# Designing a minibinder against ClpS

The target was ClpS, the ATP-dependent Clp protease adapter protein from Rubellimicrobium: MTGQAHIMADRPGRDKDGGTGVKLETRTKTQRPPLYKVLILNDDYTPMEFVVHVLERFFGLSHAQAFDLMLTVHKKGLAVVGVYSYEIAETKVALVMDFAQRHQHPLQCTMEKECRPGAAP

The starting design was a 68-residue minibinder: DMMDKFRALSKKYLEEELSASEIVKRMREEFGAEMDEDMEKMFDNVEKNSDEPLSALMGIYKYIAGLQ

Predicted starting complex, target first:
């Protein structure tokens, strides 16, 4: 018997045909999916007005929120501009980077996993 | 400190949707105790050259940041 297909040789994460029991364990393990910080980094070339515009357009911040956050970016070198699911964070990073590049600004946007406070109960 | 005060006021004034001239007027009042000839000149320059709220605040920010 050389049937590798005889054994569930499917890769991890493709066990929908076995869906038995996995739902409880999977839900327990992924009860709180991780969130991701989106960050804007300071540079000496991107105009402050452009940074404020980016914050308003792509992160839905008010004038007040965007201006204050832009000041944090300028003062501290970077700031967290929002916290999202992985897919939303990835989309926002791509949109911002594309927009900045089209306007010929070197503005950098990145994402990182949010650290969990303490051990989960 | 002066930067913390500026940031708090800036947020308040933008939430209130004040005009650039109203922002400059209120900032002058709030920084009256710190006011000297250089700061007065800065406010005069910002008022003259800024017709948008964000532009006014950026001008004031650059002055205050240069003091630190």
């Amino acid at each position: 018997m050389t049937g590798q297909a005889h054994i569930m040789a499917d890769r991890p994460g493709r066990d929908k045909d076995g869906g038995t029991g996995v739902k409880l364990e999977t839900r327990t393990k992924t009860q709180r999916p991780p969130l991701y910080k989106v960050l804007i980094l300071n540079d000496d070339y991107t105009p402050m007005e452009f940074v404020v515009h980016v914050l308003e357009r792509f992160f839905g911040l008010s004038h007040a929120q965007a201006f204050d956050l832009m000041l944090t970016v300028h003062k501290k070198g970077l700031a967290v501009v929002g916290v999202y699911s992985y897919e939303i964070a990835e989309t926002k990073v791509a949109l911002v980077m594309d927009f900045a590049q089209r306007h010929q600004h070197p503005l950098q946007c990145t994402m990182e996993k949010e650290c969990r406070p303490g051990a989960a109960p | 400190d002066m930067m913390d005060k500026f940031r708090a006021l800036s947020k308040k004034y933008l939430e209130e949707e004040l005009s650039a001239s109203e922002i400059v007027k209120r900032m002058r009042e709030e920084f009256g105790a710190e006011m000297d000839e250089d700061m007065e000149k800065m406010f005069d320059n910002v008022e003259k050259n800024s017709d948008e709220p964000l532009s006014a605040l950026m001008g004031i920010y650059k002055y205050i940041a240069g003091l630190q």

The site lay on the target's helices, where nonpolar M48, V52, A64, F67 and L71 sat among polar E49, H63, D68, T72, H74 and K75. The binder faced it with helices 1 and 4. All structures and binding effects described here came from computation, and none from experiment.

Each variant was made from, and compared with, the best design up to that point, called the baseline. Mutated positions always belong to the binder.

## The polar edge and helix 4

The first mutation was R to M at position 7. In helix 1, R7 formed a salt bridge with target D68, hydrogen-bonded to the D68 backbone and T72, and lay against L71, close to the like-charged K75. The predicted effect was strongly negative. Methionine kept only the L71 contact, and a new salt bridge from binder D4 to target K75 evidently could not replace the lost polar bonds.

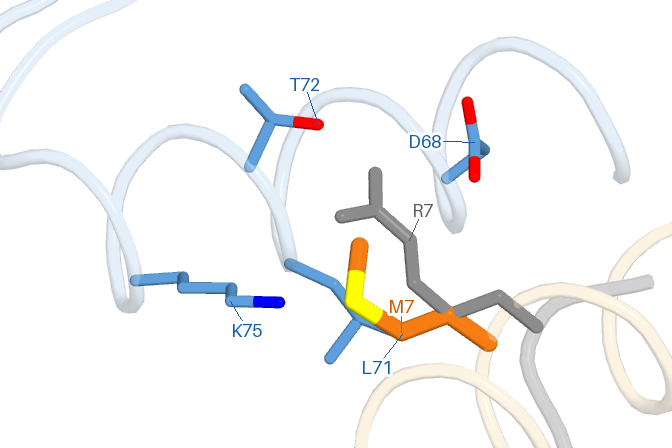
R to M at position 7 beside target D68, L71, T72 and K75, with the old side chain gray, the new one orange and target residues blue. Dashes in these pictures mark polar contacts in a single prediction; the discussion ignores those that don't recur across predictions.

The next variant combined Y to F at position 61 with I to L at position 64, both in helix 4. Y61 rested against target M48, L71 and H74 and hydrogen-bonded to H74, while I64 had no steady contact. The pair was expected to help and became the baseline. F61 kept the same neighbors without the hydrogen bond, suggesting that the hydroxyl was dispensable. L64 stayed off the target, and binder M58 reached target V52. Neither mutation could be credited alone.

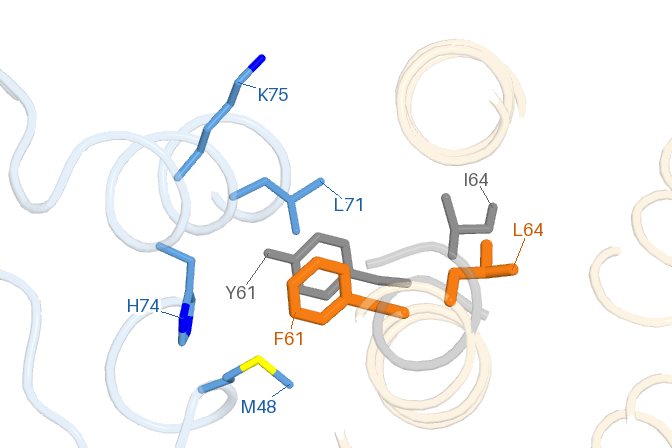
Y to F at position 61 and I to L at position 64, with target M48, L71, H74 and K75.

## Helix 4 and target F67

M to E at position 58 replaced a side chain nestled among target M48, E49, V52 and F67. This was expected to hurt badly, and the binder could no longer be placed with confidence. Glutamate probably brought a charge into a largely nonpolar patch, next to the already negative E49.

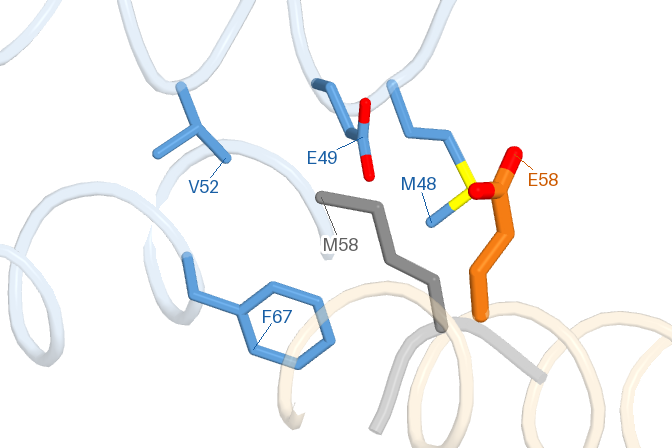
M to E at position 58, with target M48, E49, V52 and F67.

L to A at position 54 was paired with L to I at position 57. Both leucines touched target F67, and L54 now also met H63. The predicted effect was large and negative, with no reliable binding geometry. Alanine's shorter reach, isoleucine's branching near the backbone, or both may have spoiled the fit around F67.

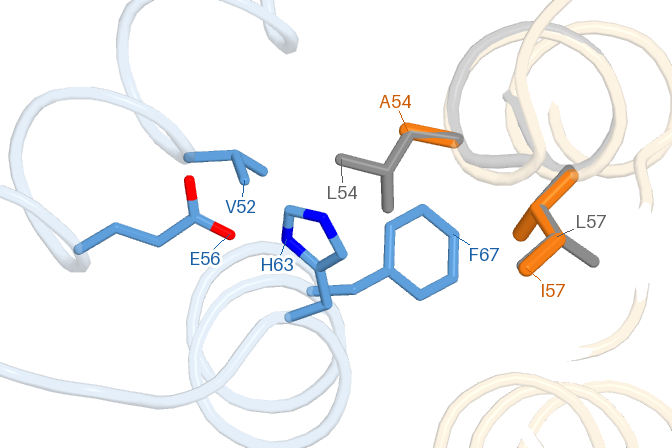
L to A at position 54 and L to I at position 57, laid onto the baseline pose near target V52, E56, H63 and F67.

## Around target L71 and M48

M to F at position 3, in helix 1, came with S to P at position 19, in a loop. Neither original residue held a steady contact with the target. The predicted effect was positive, and both were carried forward. F3 lay against target L71 and K75, while P19 stayed out of the interface. Binder F6 also reached L71 and binder K62 formed a salt bridge with target E49, although R7 lost its bond to the D68 backbone. Better coverage of L71 or a stiffer loop could have contributed.

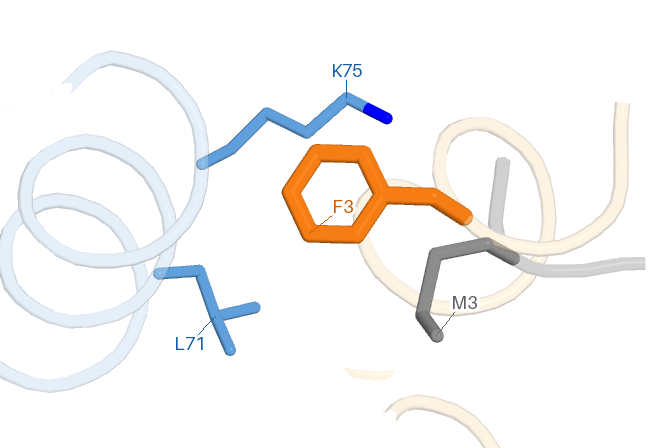
M to F at position 3, with target L71 and K75.

Another variant joined L to W at position 57 with K to I at position 62. L57 touched target F67, and K62 lay along M48 while pairing with E49. Together they were expected to hurt severely, leaving the binder's placement uncertain. Tryptophan may have been too bulky, and isoleucine could not form the salt bridge.

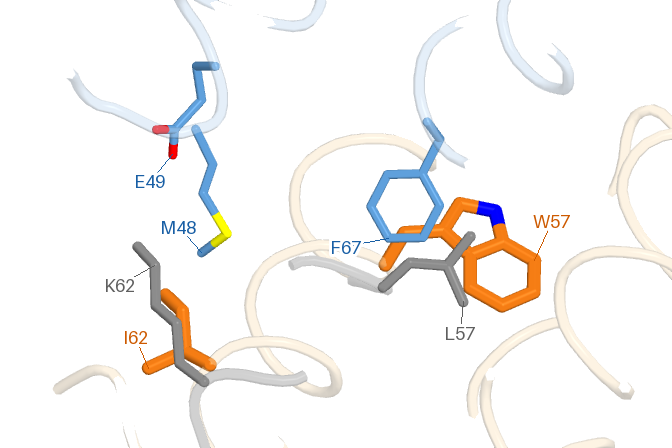
L to W at position 57 and K to I at position 62, laid onto the baseline pose near target M48, E49 and F67.

F to E at position 3 and L to E at position 57 removed the phenylalanine beside target L71 and K75 and the leucine beside F67. The predicted effect was sharply negative, and no dependable complex emerged. Charged groups probably suited these nonpolar contacts poorly.

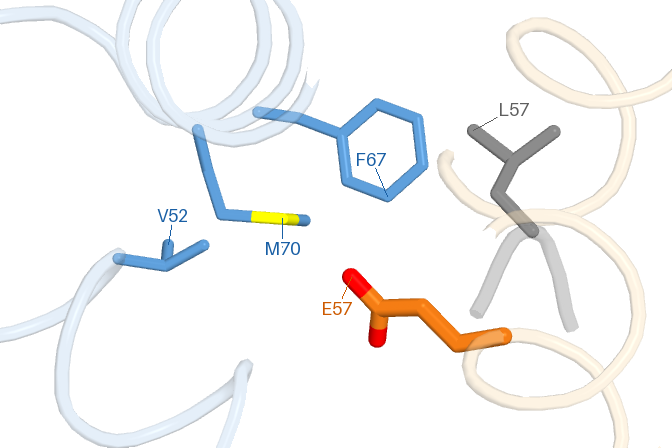
L to E at position 57, with target V52, F67 and M70.

## Helix 1 and the aromatic at position 61

R to E at position 7 was combined with E to R at position 15. R7 still bonded to target D68 and T72 and touched L71, whereas E15 only grazed A64. These charge reversals were expected to hurt greatly. E7 and binder D4 formed salt bridges with target K75, but E7 lost the T72 bond and sat near the negative D68. R15 made no steady contact, so position 7 seemed the likelier cause.

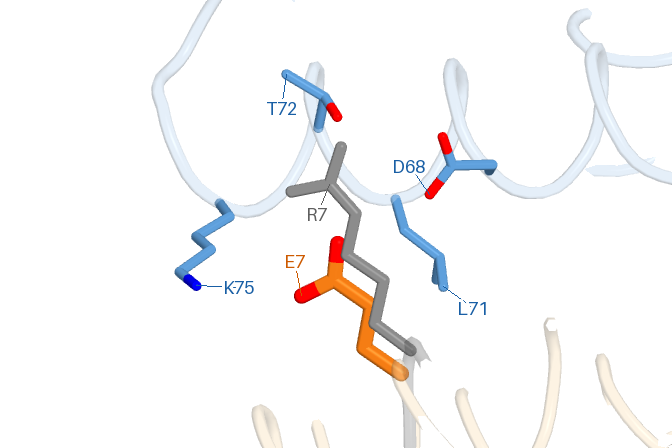
R to E at position 7, with target D68, L71, T72 and K75.

K to F at position 11 accompanied F to E at position 61. K11 brushed target A64 and D68, while F61 sat against M48, L71 and H74. A strongly negative effect was predicted, with no trustworthy pose. Trading the ring at 61 for a charge was a plausible cause, though F11 may have contributed.

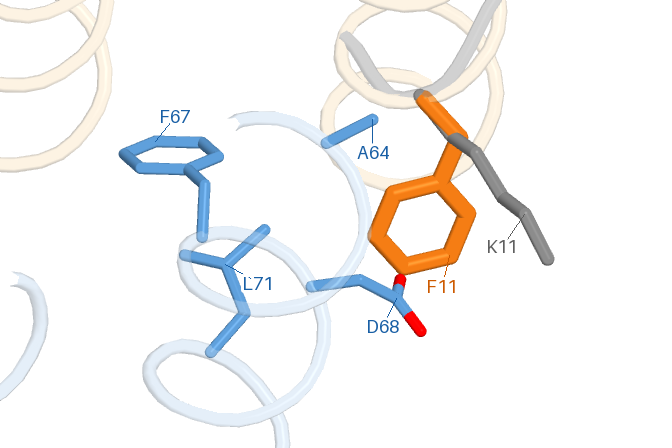
K to F at position 11, laid onto the baseline pose near target A64, F67, D68 and L71.

F to S at position 61 changed that same ring, between target M48, L71 and H74, on its own. It was expected to hurt substantially, and the binder's position again became unclear. Small, polar serine presumably left this surface uncovered.

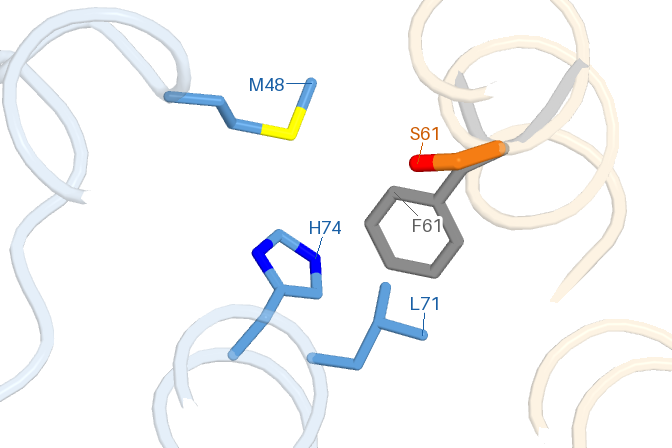
F to S at position 61, laid onto the baseline pose near target M48, L71 and H74.

## From target H63 to T72

L to N at position 54 and L to I at position 57 altered the leucines on target F67, the first of which also touched H63. The predicted effect was very negative, and no convincing arrangement was found. Polar asparagine probably made a poor partner for F67, but I57 was shared with the earlier alanine variant and could have explained both results.

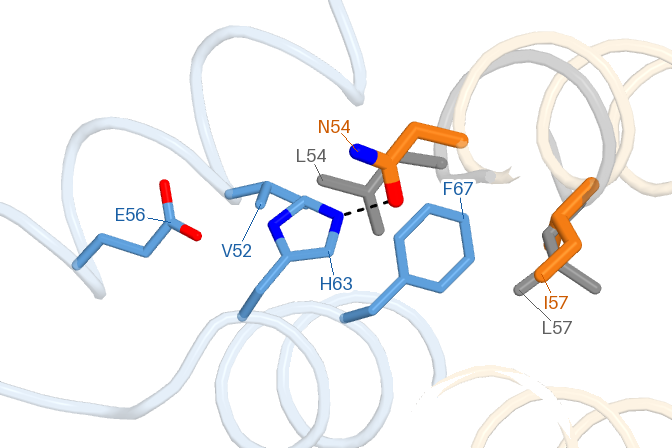
L to N at position 54 and L to I at position 57, with target V52, E56, H63 and F67.

Next came F to L at position 3 with R to F at position 7. F3 covered target L71 and K75, and R7 supplied the polar bonds to D68 and T72. The combination was expected to hurt heavily and gave no well-defined complex. Like methionine, phenylalanine at 7 lacked the groups to make those bonds, which likely mattered.

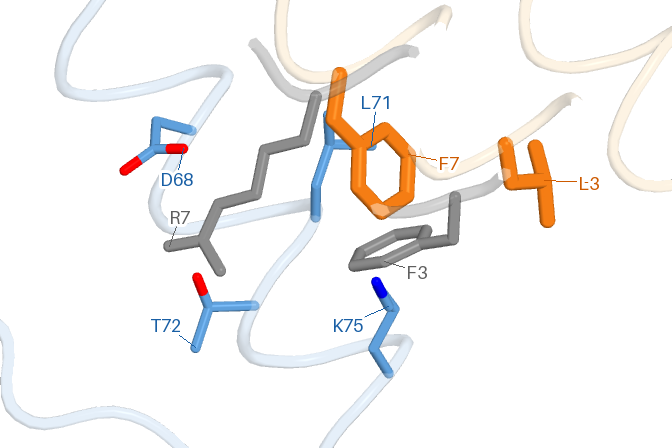
F to L at position 3 and R to F at position 7, with target D68, L71, T72 and K75.

R to Q at position 7 was a single change to the arginine that paired with target D68, bonded to T72 and touched L71. Its predicted effect was positive, making this the new baseline. Q7 hydrogen-bonded to T72 and to both the side chain and backbone of D68, while staying against L71. Binder K11 took over the salt bridge to D68, and binder D4 paired with target K75. Position 7 thus appeared to need a hydrogen-bond donor more than a positive charge.

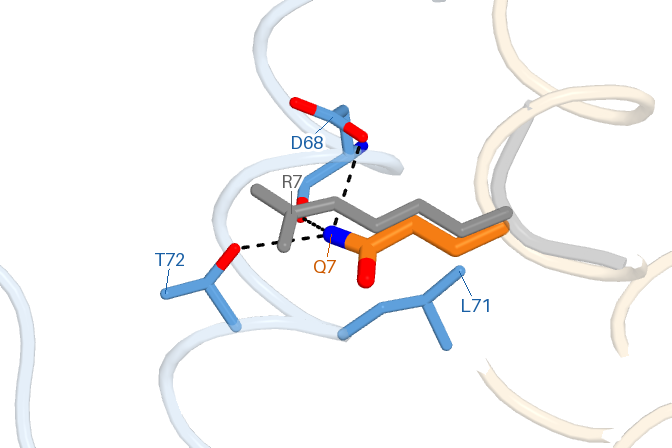
R to Q at position 7, with target D68, L71 and T72.

## The charged rim and its neighbors

K to I at position 11 was tried with M to Q at position 58. K11 now paired with target D68, and M58 spanned M48, E49, V52 and F67. The predicted effect was strongly negative. I11 touched D68 without a salt bridge, and Q58 kept M48 and E49 but lost V52 and F67. Either loss could have mattered, though the result agreed with position 58 preferring a nonpolar side chain.

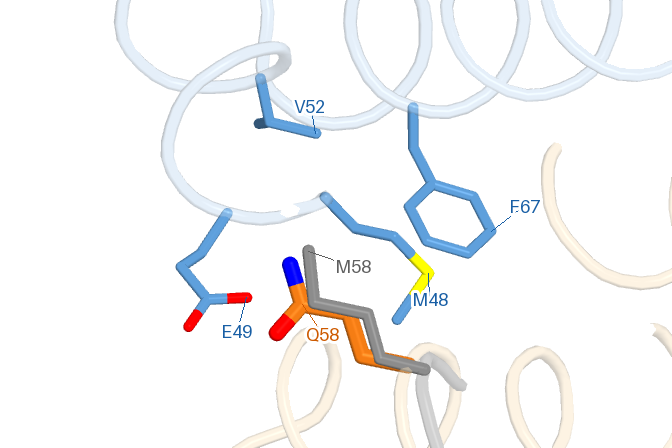
M to Q at position 58, with target M48, E49, V52 and F67.

K to R at position 11 exchanged only the lysine paired with target D68. The predicted effect was neutral, and the baseline kept lysine. Arginine made the same contact and salt bridge, so either positive side chain seemed adequate.

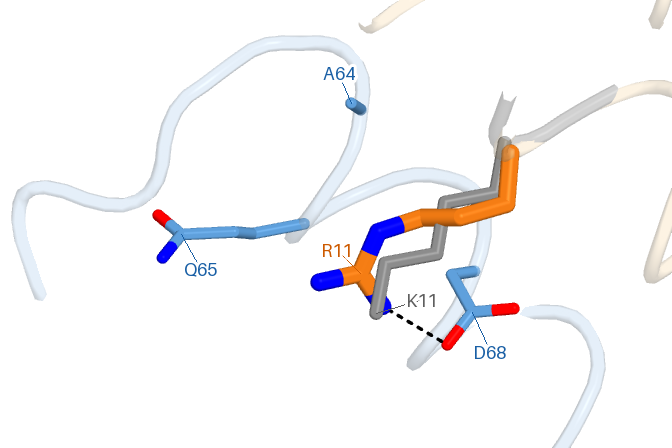
K to R at position 11, with target A64, Q65 and D68.

Q to E at position 7 came with L to I at position 54. Q7 bonded to target D68 and T72, and L54 touched H63 and F67. This variant was expected to hurt a great deal. E7 abandoned its bonds for a salt bridge with target K75, I54 kept only H63, and binder M58 slipped from target V52 to M70. Glutamate's inability to donate hydrogen bonds and the lost F67 contact were both plausible causes.

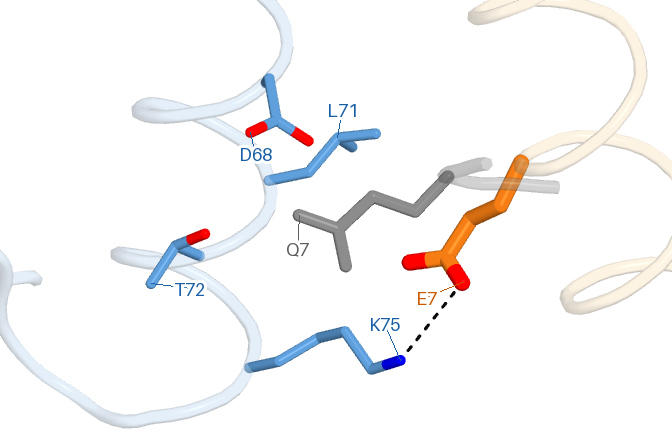
Q to E at position 7, with target D68, L71, T72 and K75.

F to V at position 3 was combined with K to R at position 62. F3 touched target L71 and K75, while K62 by now contacted only M48. The pair was expected neither to help nor to hurt, and was not kept. V3 retained only K75, R62 added a salt bridge with target E49, and binder Q7 gained a hydrogen bond to K75. The gains and the loss may have canceled, or each may have been minor.

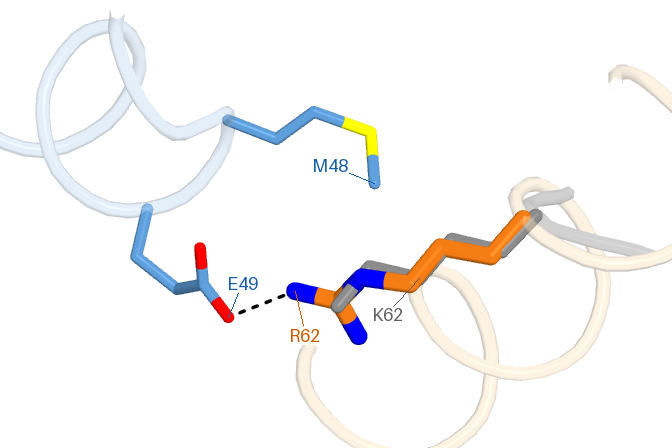
K to R at position 62, with target M48 and E49.

## Both flanks of target F67

S to G at position 10 and L to N at position 54 changed residues that met target F67 from helices 1 and 4. The predicted effect was large and negative. The binder shifted, with G10 scarcely reaching F67, N54 only skimming target H63, and M58 losing target V52. Weaker packing was a likely reason, and glycine may also have loosened helix 1.

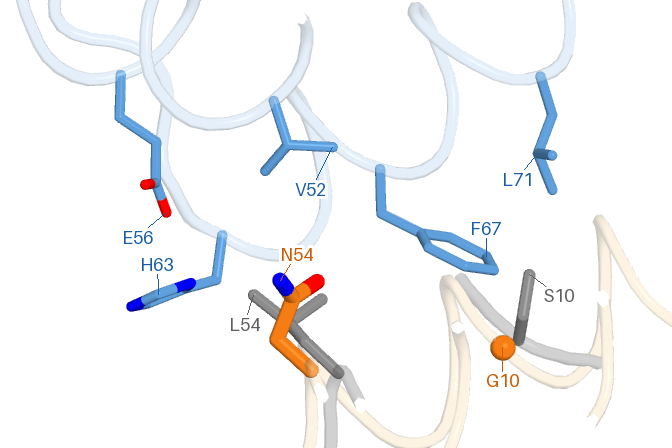
S to G at position 10 and L to N at position 54, with target V52, E56, H63, F67 and L71.

S to W at position 10 was paired with F to I at position 61. S10 lay against target F67, and F61 against M48, L71 and H74. These mutations were expected to hurt considerably. W10 touched F67 and D68, and I61 exchanged H74 for F67. Binder Q7 and K11 lost their bonds to the D68 side chain, and L14 left F67. Tryptophan may have crowded its neighbors, though losing the ring at 61 could also have contributed.

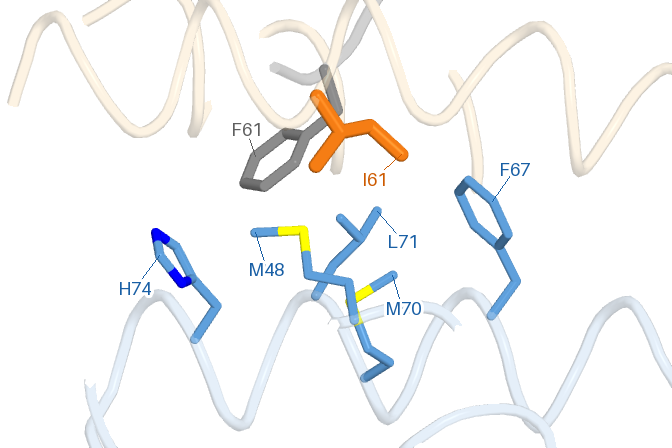
F to I at position 61, with target M48, F67, M70, L71 and H74.

## The resulting design

The best design was the baseline established by R to Q at position 7: DMFDKFQALSKKYLEEELPASEIVKRMREEFGAEMDEDMEKMFDNVEKNSDEPLSALMGIFKYLAGLQ

It carried F3, Q7, P19, F61 and L64. Its interface was modeled with confidence, and its predicted binding was far better than that of the starting design.

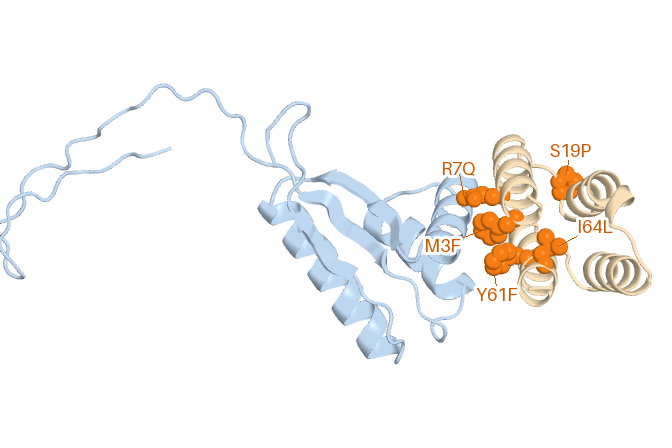
The whole final complex, with the target pale blue, the binder pale orange and side chains that differ from the start as orange spheres.

## What this target wants from a binder

The predictions favored a nonpolar surface around target F67, formed by binder F6, L14, L54, L57 and M58, with a small serine at 10. They favored methionine at 58, reaching target M48 and V52, and phenylalanine at 61, against M48, L71 and H74. Every variant that altered positions 10, 54, 57 or 58, or removed the ring at 61, fared much worse, although most carried a second mutation.

At the polar edge, the predictions favored a hydrogen-bond donor at position 7 for target D68 and T72, with glutamine ahead of arginine. Lysine or arginine at 11 paired with D68, and binder D4 complemented target K75. Positions 3 and 62 appeared to tolerate some substitution. The changes to avoid, as modeled, were acidic or purely nonpolar residues at 7, and charged, polar or markedly resized side chains in the nonpolar face of helix 4.